A binding site made entirely of loops offers no regular helix or sheet to dock against. On this target, a 4-fold beta flower domain-containing protein, the loops mix aromatic rings, acidic side chains and exposed backbone, so a partner faces nonpolar and polar chemistry side by side. The binder here is a 78-residue minibinder. All structures are computed rather than measured, and every effect on binding is a prediction drawn from them.

Target sequence: MTAYLYDLSGEWIAFRPSTDSRYLFDVRGTWIGWFPFHDDEVLTPDGDYLGSVAGDRLIQRFDYVYRGTPGYPGAPAFPGLPAYPGAASHAGSMGGCEDVPLLQHA

Starting binder: GALERAYARIRKSMSKAEIIEIAREYGLDTTVLPLRPATVDVPRKIYLLIKDPRNDGLLIAVVLEGDTPTRIRLAPSR

Computed backbone of the complex, before any changes:
Amino acid sequence: MTAYLYDLSGEWIAFRPSTDSRYLFDVRGTWIGWFPFHDDEVLTPDGDYLGSVAGDRLIQRFDYVYRGTPGYPGAPAFPGLPAYPGAASHAGSMGGCEDVPLLQHA
Amino acid sequence: GALERAYARIRKSMSKAEIIEIAREYGLDTTVLPLRPATVDVPRKIYLLIKDPRNDGLLIAVVLEGDTPTRIRLAPSR
């Protein structure tokens, strides 16, 4: 089942093809990141911190600290495009984080 | 407040040291968190976090690559 991720304003910005997929894609199906630490933290394919999953949000936490640079996982196949999931609620003043820069919403 | 006034003065044209000096002028605390170490081809990347010890509702987050600010945000701290 597709896991949809939103920015703080509630706009859809990313998805996982399944809730346990190690790969994360933007709304156009472009591979943007992966979960190398087996938790909610996401790195870009190049090993930069992309963001963290908090509930249905993808955000950058201000308490993230470098955890090493994992080896490149290999590029995934194109995942297919999911249906537009609708908007989520505005997250209000969720603190200690910011939206992931440069991601386009649907 | 002091945080908002410092935020209004901080520019991407400044160095890390210049930004820290502005924070000091307003009595604000700074913290550096590593995001990515330097390599031969890629500068180190950090968060510079600026907080008002008297008012913990907001912070300034600055992303720096090397000594160059690339992103400056005023955001809720929690």

In the starting model, binder strand 1 runs along target residues Tyr64 to Tyr66, strands 2 to 4 gather around target Phe62, and strand 4 also reaches target Gly96, Glu98 and Pro101. All mutations are in the binder, and each mutant is compared with its parent, the best design up to that point.

## Mutant 1: P76Y

Binder Pro76, on strand 4, shares a backbone hydrogen bond with target Gly96. P76Y seems to diminish predicted affinity and is not kept. The mutant has no reliable pose, though a large aromatic ring may fit poorly against this loop.

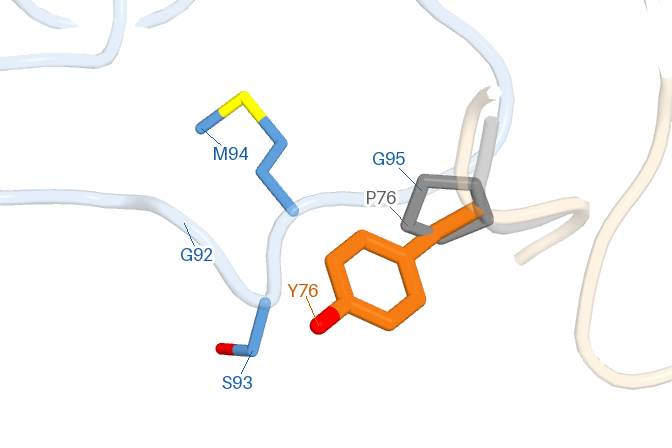
P76Y near target Gly92, Ser93, Met94 and Gly95, with the old side chain in gray, the new one in orange and target residues in blue. In every panel, a dashed line is a polar contact in that particular model; the text goes by what most predictions agree on, which may be fewer bonds.

## Mutant 2: R71A

Binder Arg71, also on strand 4, forms a salt bridge with target Glu98 and rests against Pro101. With R71A in place, the binder is predicted to fall far short of the parent. Its placement is uncertain, but alanine has neither the charge nor the reach to preserve those interactions.

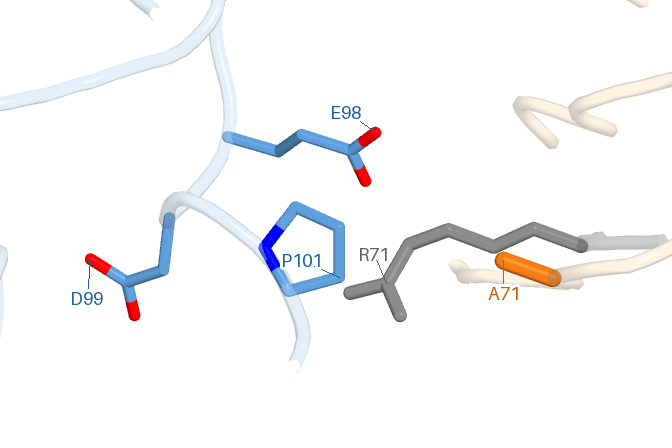
R71A beside target Glu98, Asp99 and Pro101.

## Mutant 3: L59I+A75R

Binder Leu59 on strand 3 and Ala75 on strand 4 both touch target Phe62. Consider L59I+A75R, which is expected to worsen binding greatly. No dependable pose emerges. Arginine could crowd the ring and isoleucine could reshape its seat, but their effects cannot be separated.

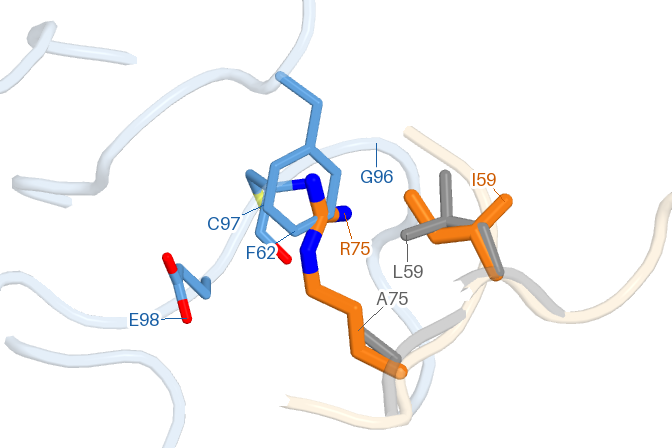
L59I+A75R overlaid on the parent's pose, with target Phe62, Gly96, Cys97 and Glu98.

## Mutant 4: L59V

This mutation changes only binder Leu59, a neighbor of target Phe62. Once L59V is introduced, the design becomes a weaker binder in the prediction. The new contacts are unresolved; valine, being shorter and branched nearer the backbone, may cover the ring less well.

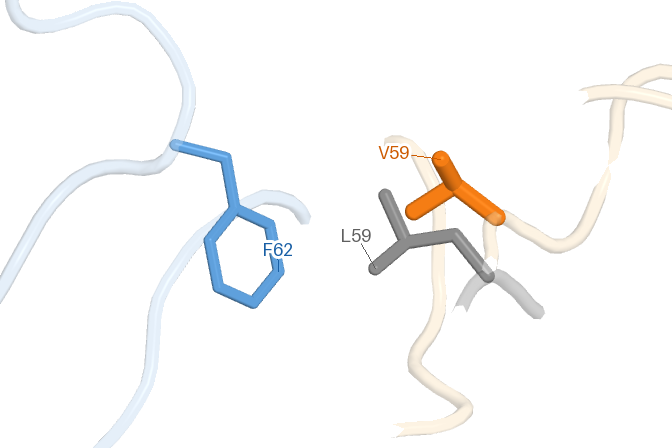
L59V next to target Phe62.

## Mutant 5: L35W

Binder Leu35, on strand 1, lies against target Tyr64. L35W seems to lower computed affinity. The complex cannot be modeled with confidence, so it is only a conjecture that the indole is too bulky for this space.

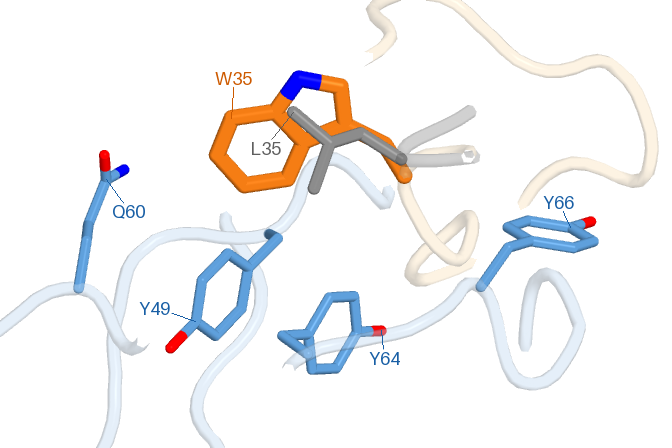
L35W superimposed on the parent's pose, among target Tyr49, Gln60, Tyr64 and Tyr66.

## Mutant 6: P34F+A75T

Binder Pro34, on strand 1, touches target Val65 and pairs its backbone with that of Tyr66, while binder Ala75 meets target Phe62. With P34F+A75T in place, modeled binding falls well below the parent's. No trustworthy pose shows why. Both side chains grow, and either could obstruct a close approach.

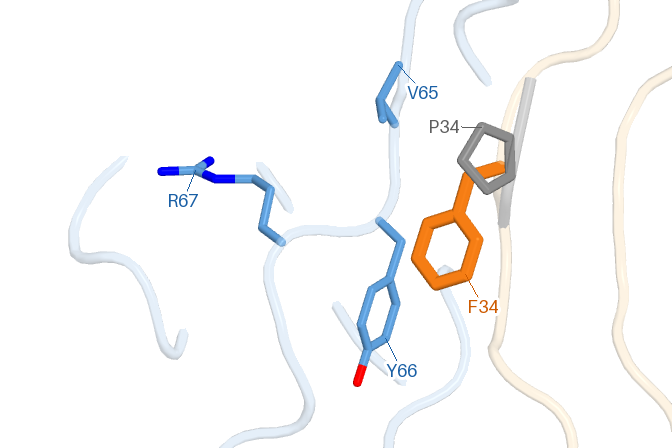
P34F from the double mutant, placed on the parent's pose near target Val65, Tyr66 and Arg67.

## Mutant 7: P37F+S77T

These binder positions both lie in loops: Pro37 leans on target Tyr66, and Ser77 makes a backbone hydrogen bond with target Gly96. Consider P37F+S77T, which tends to worsen predicted binding. The geometry is left uncertain. Losing proline's rigidity or adding threonine's branch might disturb the respective loop.

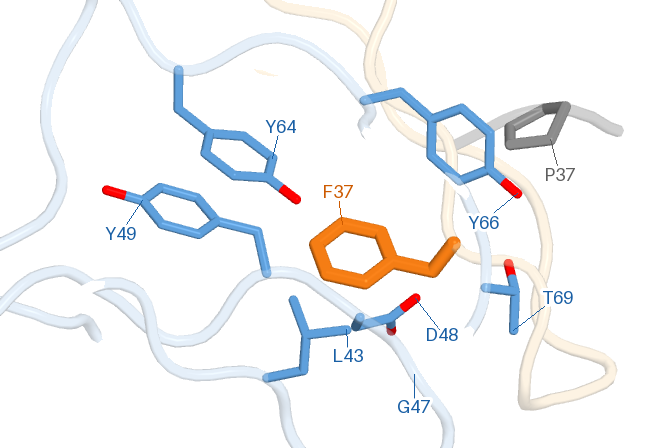
P37F from the double mutant, set on the parent's pose near target Asp48, Tyr49, Tyr64 and Tyr66.

## Mutant 8: R71W

Tryptophan replaces binder Arg71, the partner of target Glu98 and Pro101. Once R71W is introduced, the binder is expected to become much weaker. Although no pose is secure, an indole cannot pair charges with glutamate, and any stacking on proline apparently fails to compensate.

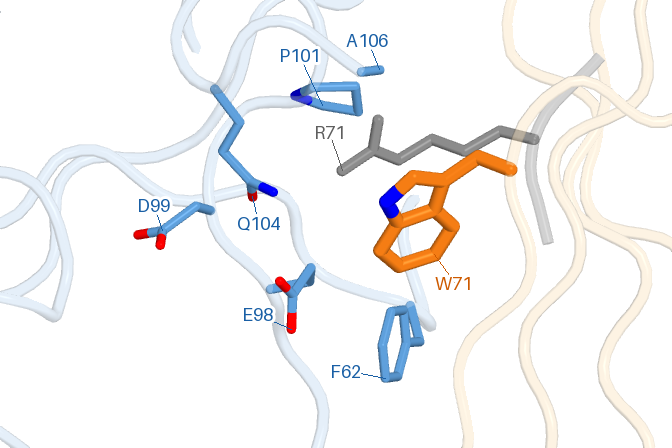
R71W with target Phe62, Glu98, Asp99, Pro101 and Gln104.

## Mutant 9: R71F

A smaller aromatic now takes the place of binder Arg71, opposite target Glu98 and Pro101. R71F seems to cut predicted affinity sharply, again without a settled pose. Alanine, tryptophan and phenylalanine differ widely in size yet fare alike, which points to the missing charge as the likely cause.

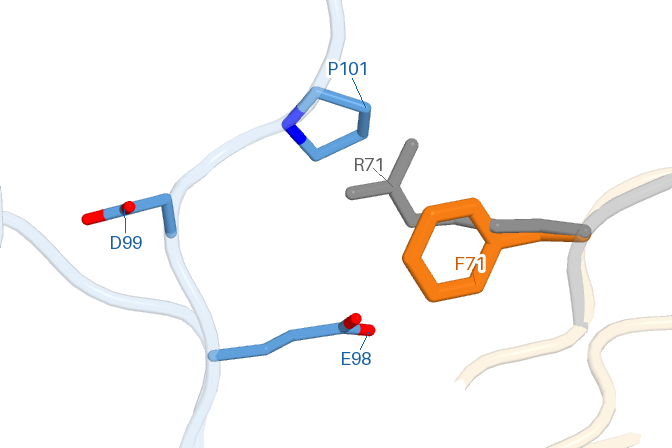
R71F overlaid on the parent's pose, facing target Glu98, Asp99 and Pro101.

## Mutant 10: R73P

Binder Arg73, on strand 4, also forms a salt bridge with target Glu98. With R73P in place, the binder is computed to underperform the parent by a wide margin. Its contacts cannot be assigned. Proline removes both the charge and a backbone NH, so the cost may reflect a lost ion pair, a distorted strand or both.

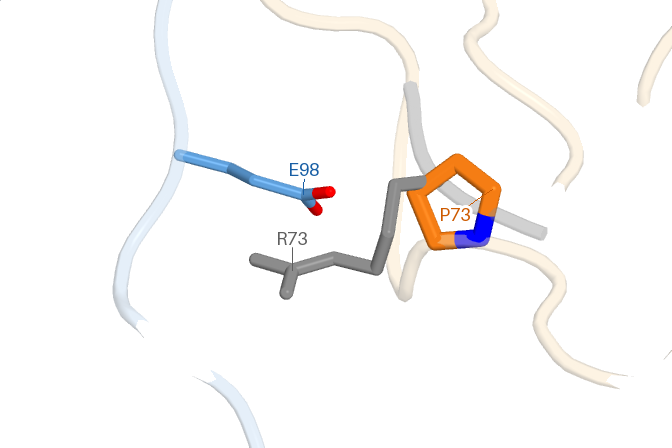
R73P mapped onto the parent's pose beside target Glu98.

## Mutant 11: P76S

A small polar residue replaces binder Pro76, whose backbone bonds to target Gly96. Consider P76S, which tends to weaken modeled binding, leaving the starting design as the parent. There is no reliable pose, but serine may offer too little nonpolar surface where tyrosine perhaps offers the wrong shape.

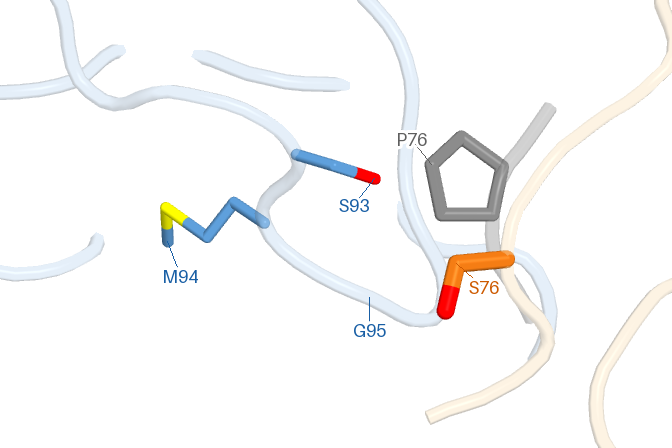
P76S alongside target Ser93, Met94 and Gly95.

## Mutant 12: V42K

Binder Val42 sits in a loop and makes no lasting contact with the target. Once V42K is introduced, the design is predicted to become a tighter binder, and it is the new parent. Lys42 forms a salt bridge with target Asp48, suggesting that a long cationic side chain reaches an acid that valine cannot use.

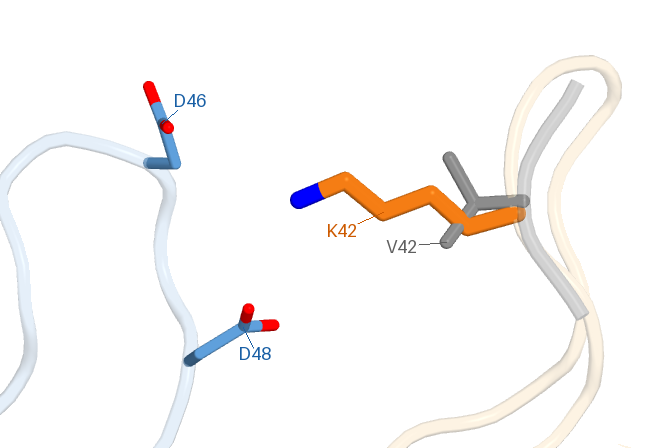
V42K opposite target Asp46 and Asp48.

## Mutant 13: P34L+P76L

In this parent, binder Pro34 touches target Val65 and Tyr66 and bonds to the Tyr66 backbone, while binder Pro76 bonds to the backbone of target Gly96. P34L+P76L seems to enhance predicted affinity greatly, and both mutations are carried forward.

The leucines preserve the backbone hydrogen bonds, with Leu34 lying against target Tyr66 and Leu76 adding contact with target Ser93. Elsewhere, binder Lys42 gains a salt bridge to target Asp46, binder Tyr47 gains hydrogen bonds to target Gln60 and Glu98, and binder Leu33 loses touch with target Asp63. The interface may be reseating as a whole, and neither leucine can be credited alone.

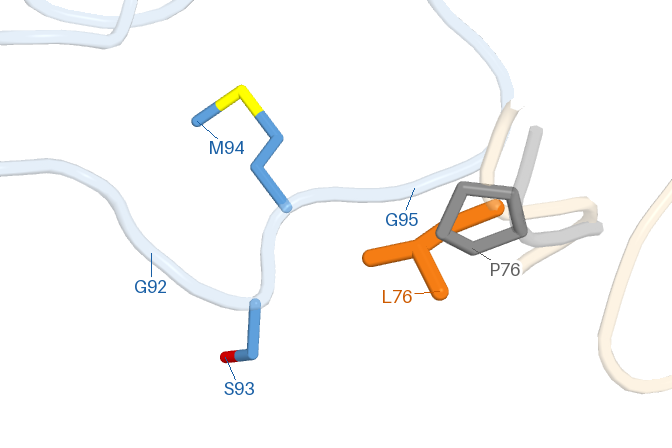
P76L from the double mutant, near target Gly92, Ser93, Met94 and Gly95.

## Mutant 14: K42V

Binder Lys42 now pairs with target Asp46 and Asp48. With K42V in place, the binder appears to match the parent in predicted binding, and Lys42 stays. Valine again makes no persistent contact. The ion pairs may matter less once the leucines are present, though the contacts alone do not explain this.

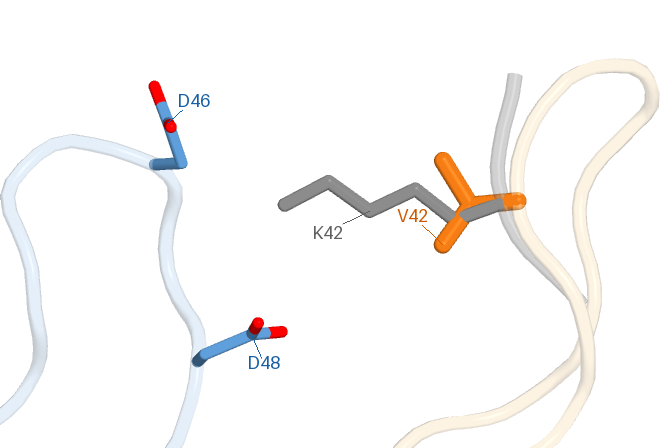
K42V near target Asp46 and Asp48.

## Mutant 15: L59W

Binder Leu59 still lines the seat for target Phe62. Consider L59W, which is predicted to worsen binding severely and is not kept. Trp59 continues to touch Phe62, so contact alone is evidently not enough. Together with L59V, this suggests a snug site where leucine fits better than a shorter or a much larger side chain.

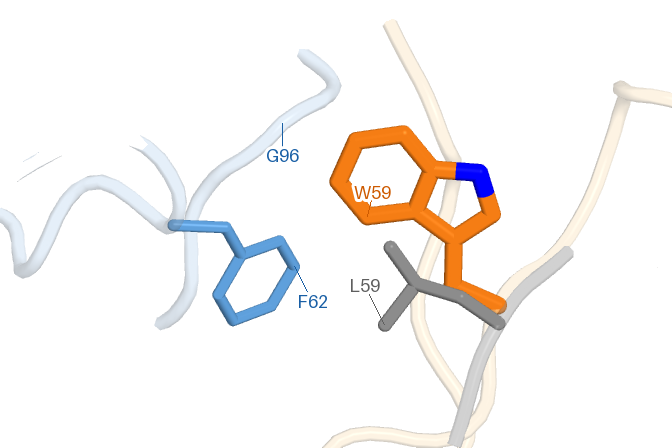
L59W with target Phe62 and Gly96.

## Mutant 16: Y47R

Binder Tyr47, on strand 2, hydrogen-bonds to target Gln60 and Glu98 and flanks Phe62. Once Y47R is introduced, computed binding becomes tighter, and this mutant becomes the parent.

Arg47 keeps the Gln60 and Phe62 contacts and trades the Glu98 bond for one to the backbone of target Arg61. Binder Arg73 regains its salt bridge with target Glu98, absent in the preceding parent, and binder Leu33 returns to target Asp63. Binder Leu35 and Leu49 lose contact with target Tyr64 and Phe62, respectively. Arginine plausibly suits this spot because its aliphatic stem can lie along the ring while its tip donates hydrogen bonds.

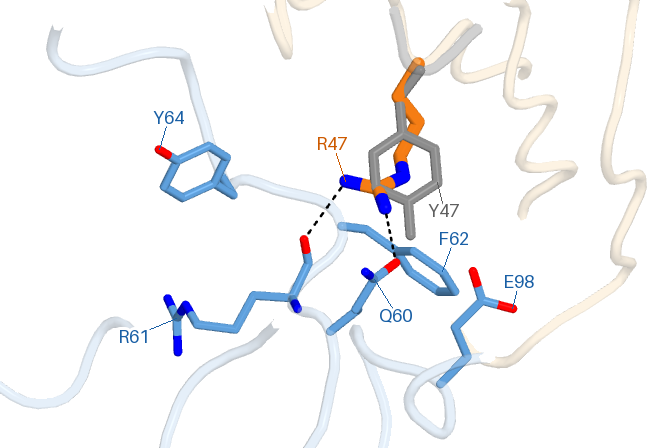
Y47R among target Gln60, Arg61, Phe62, Tyr64 and Glu98.

## Mutant 17: L76P

Binder Leu76 touches target Ser93 and bonds to the Gly96 backbone. L76P seems to leave predicted affinity intact, and the parent keeps leucine. Proline retains the hydrogen bond but gives up Ser93, implying that this side-chain contact adds little in the present background.

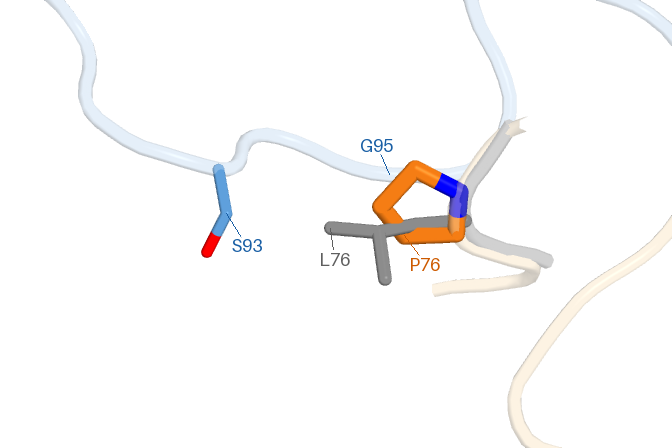
L76P beside target Ser93 and Gly95.

## Mutant 18: K42R

Another cation replaces binder Lys42, which forms salt bridges with target Asp46 and Asp48. With K42R in place, the binder is expected to bind about as well as the parent, so lysine is retained. Arg42 pairs with Asp48 and hydrogen-bonds to the Asp46 backbone, apparently an equivalent way to meet this acidic loop.

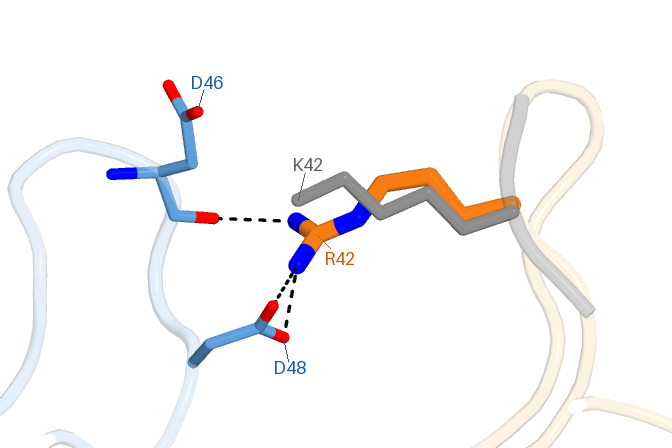
K42R facing target Asp46 and Asp48.

## Mutant 19: L34P

Binder Leu34 rests on target Tyr66 and bonds to its backbone. Consider L34P, which tends to leave modeled binding alone; the parent is unchanged. Pro34 keeps those interactions and also touches target Val65. Either leucine can thus revert singly at no clear cost. One may cover for the other, or binder Arg47 may have reduced their importance.

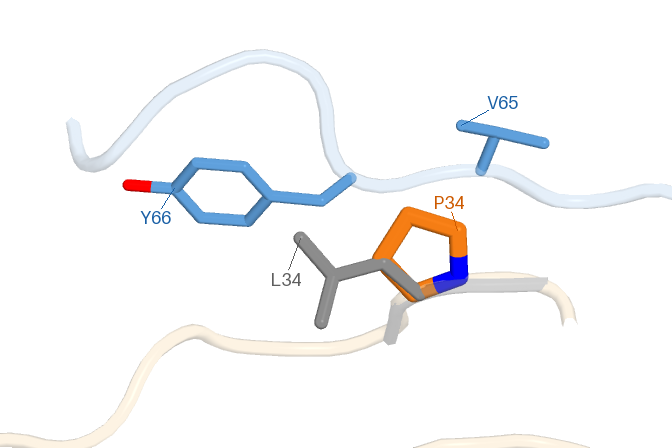
L34P against target Val65 and Tyr66.

## The best design and what the target favors

The best design overall is mutant 16, which carries P34L+V42K+Y47R+P76L. It is predicted to bind far better than the starting design, and its interface is modeled with confidence.

Final binder: GALERAYARIRKSMSKAEIIEIAREYGLDTTVLLLRPATVDKPRKIRLLIKDPRNDGLLIAVVLEGDTPTRIRLALSR

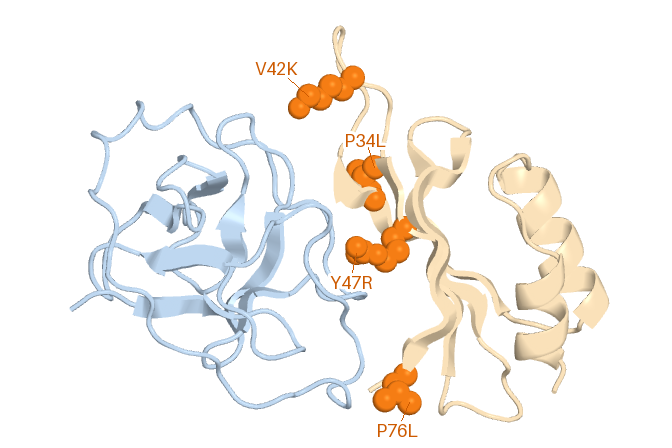
The whole final complex, with the target in pale blue, the binder in pale orange and the side chains that differ from the start as orange spheres.

The predictions favor a binder that cradles target Phe62 closely and surrounds it with polar contacts. Binder Leu59, Ala61 and Ala75 form the nonpolar seat, with leucine preferred at 59. Arginine is favored over tyrosine at binder position 47, where it both borders the ring and bonds to target Gln60 and the Arg61 backbone. Binder Arg71 and Arg73 answer the charge of target Glu98. Lysine or arginine at binder position 42 complements target Asp46 and Asp48, although the benefit of that charge depends on the background.

At the edges, binder position 34 pairs its backbone with target Tyr66, and positions 76 and 77 do so with target Gly96. Leucine at both 34 and 76 is favored over the starting prolines, though the final design tolerates either proline singly.

The predictions argue against alanine or aromatics at binder position 71, proline at 73, valine or tryptophan at 59, tryptophan at 35, and serine or tyrosine at 76. Larger residues at 75, phenylalanine at 34 or 37, isoleucine at 59 and threonine at 77 are also suspect, but the evidence against them comes only from double mutants.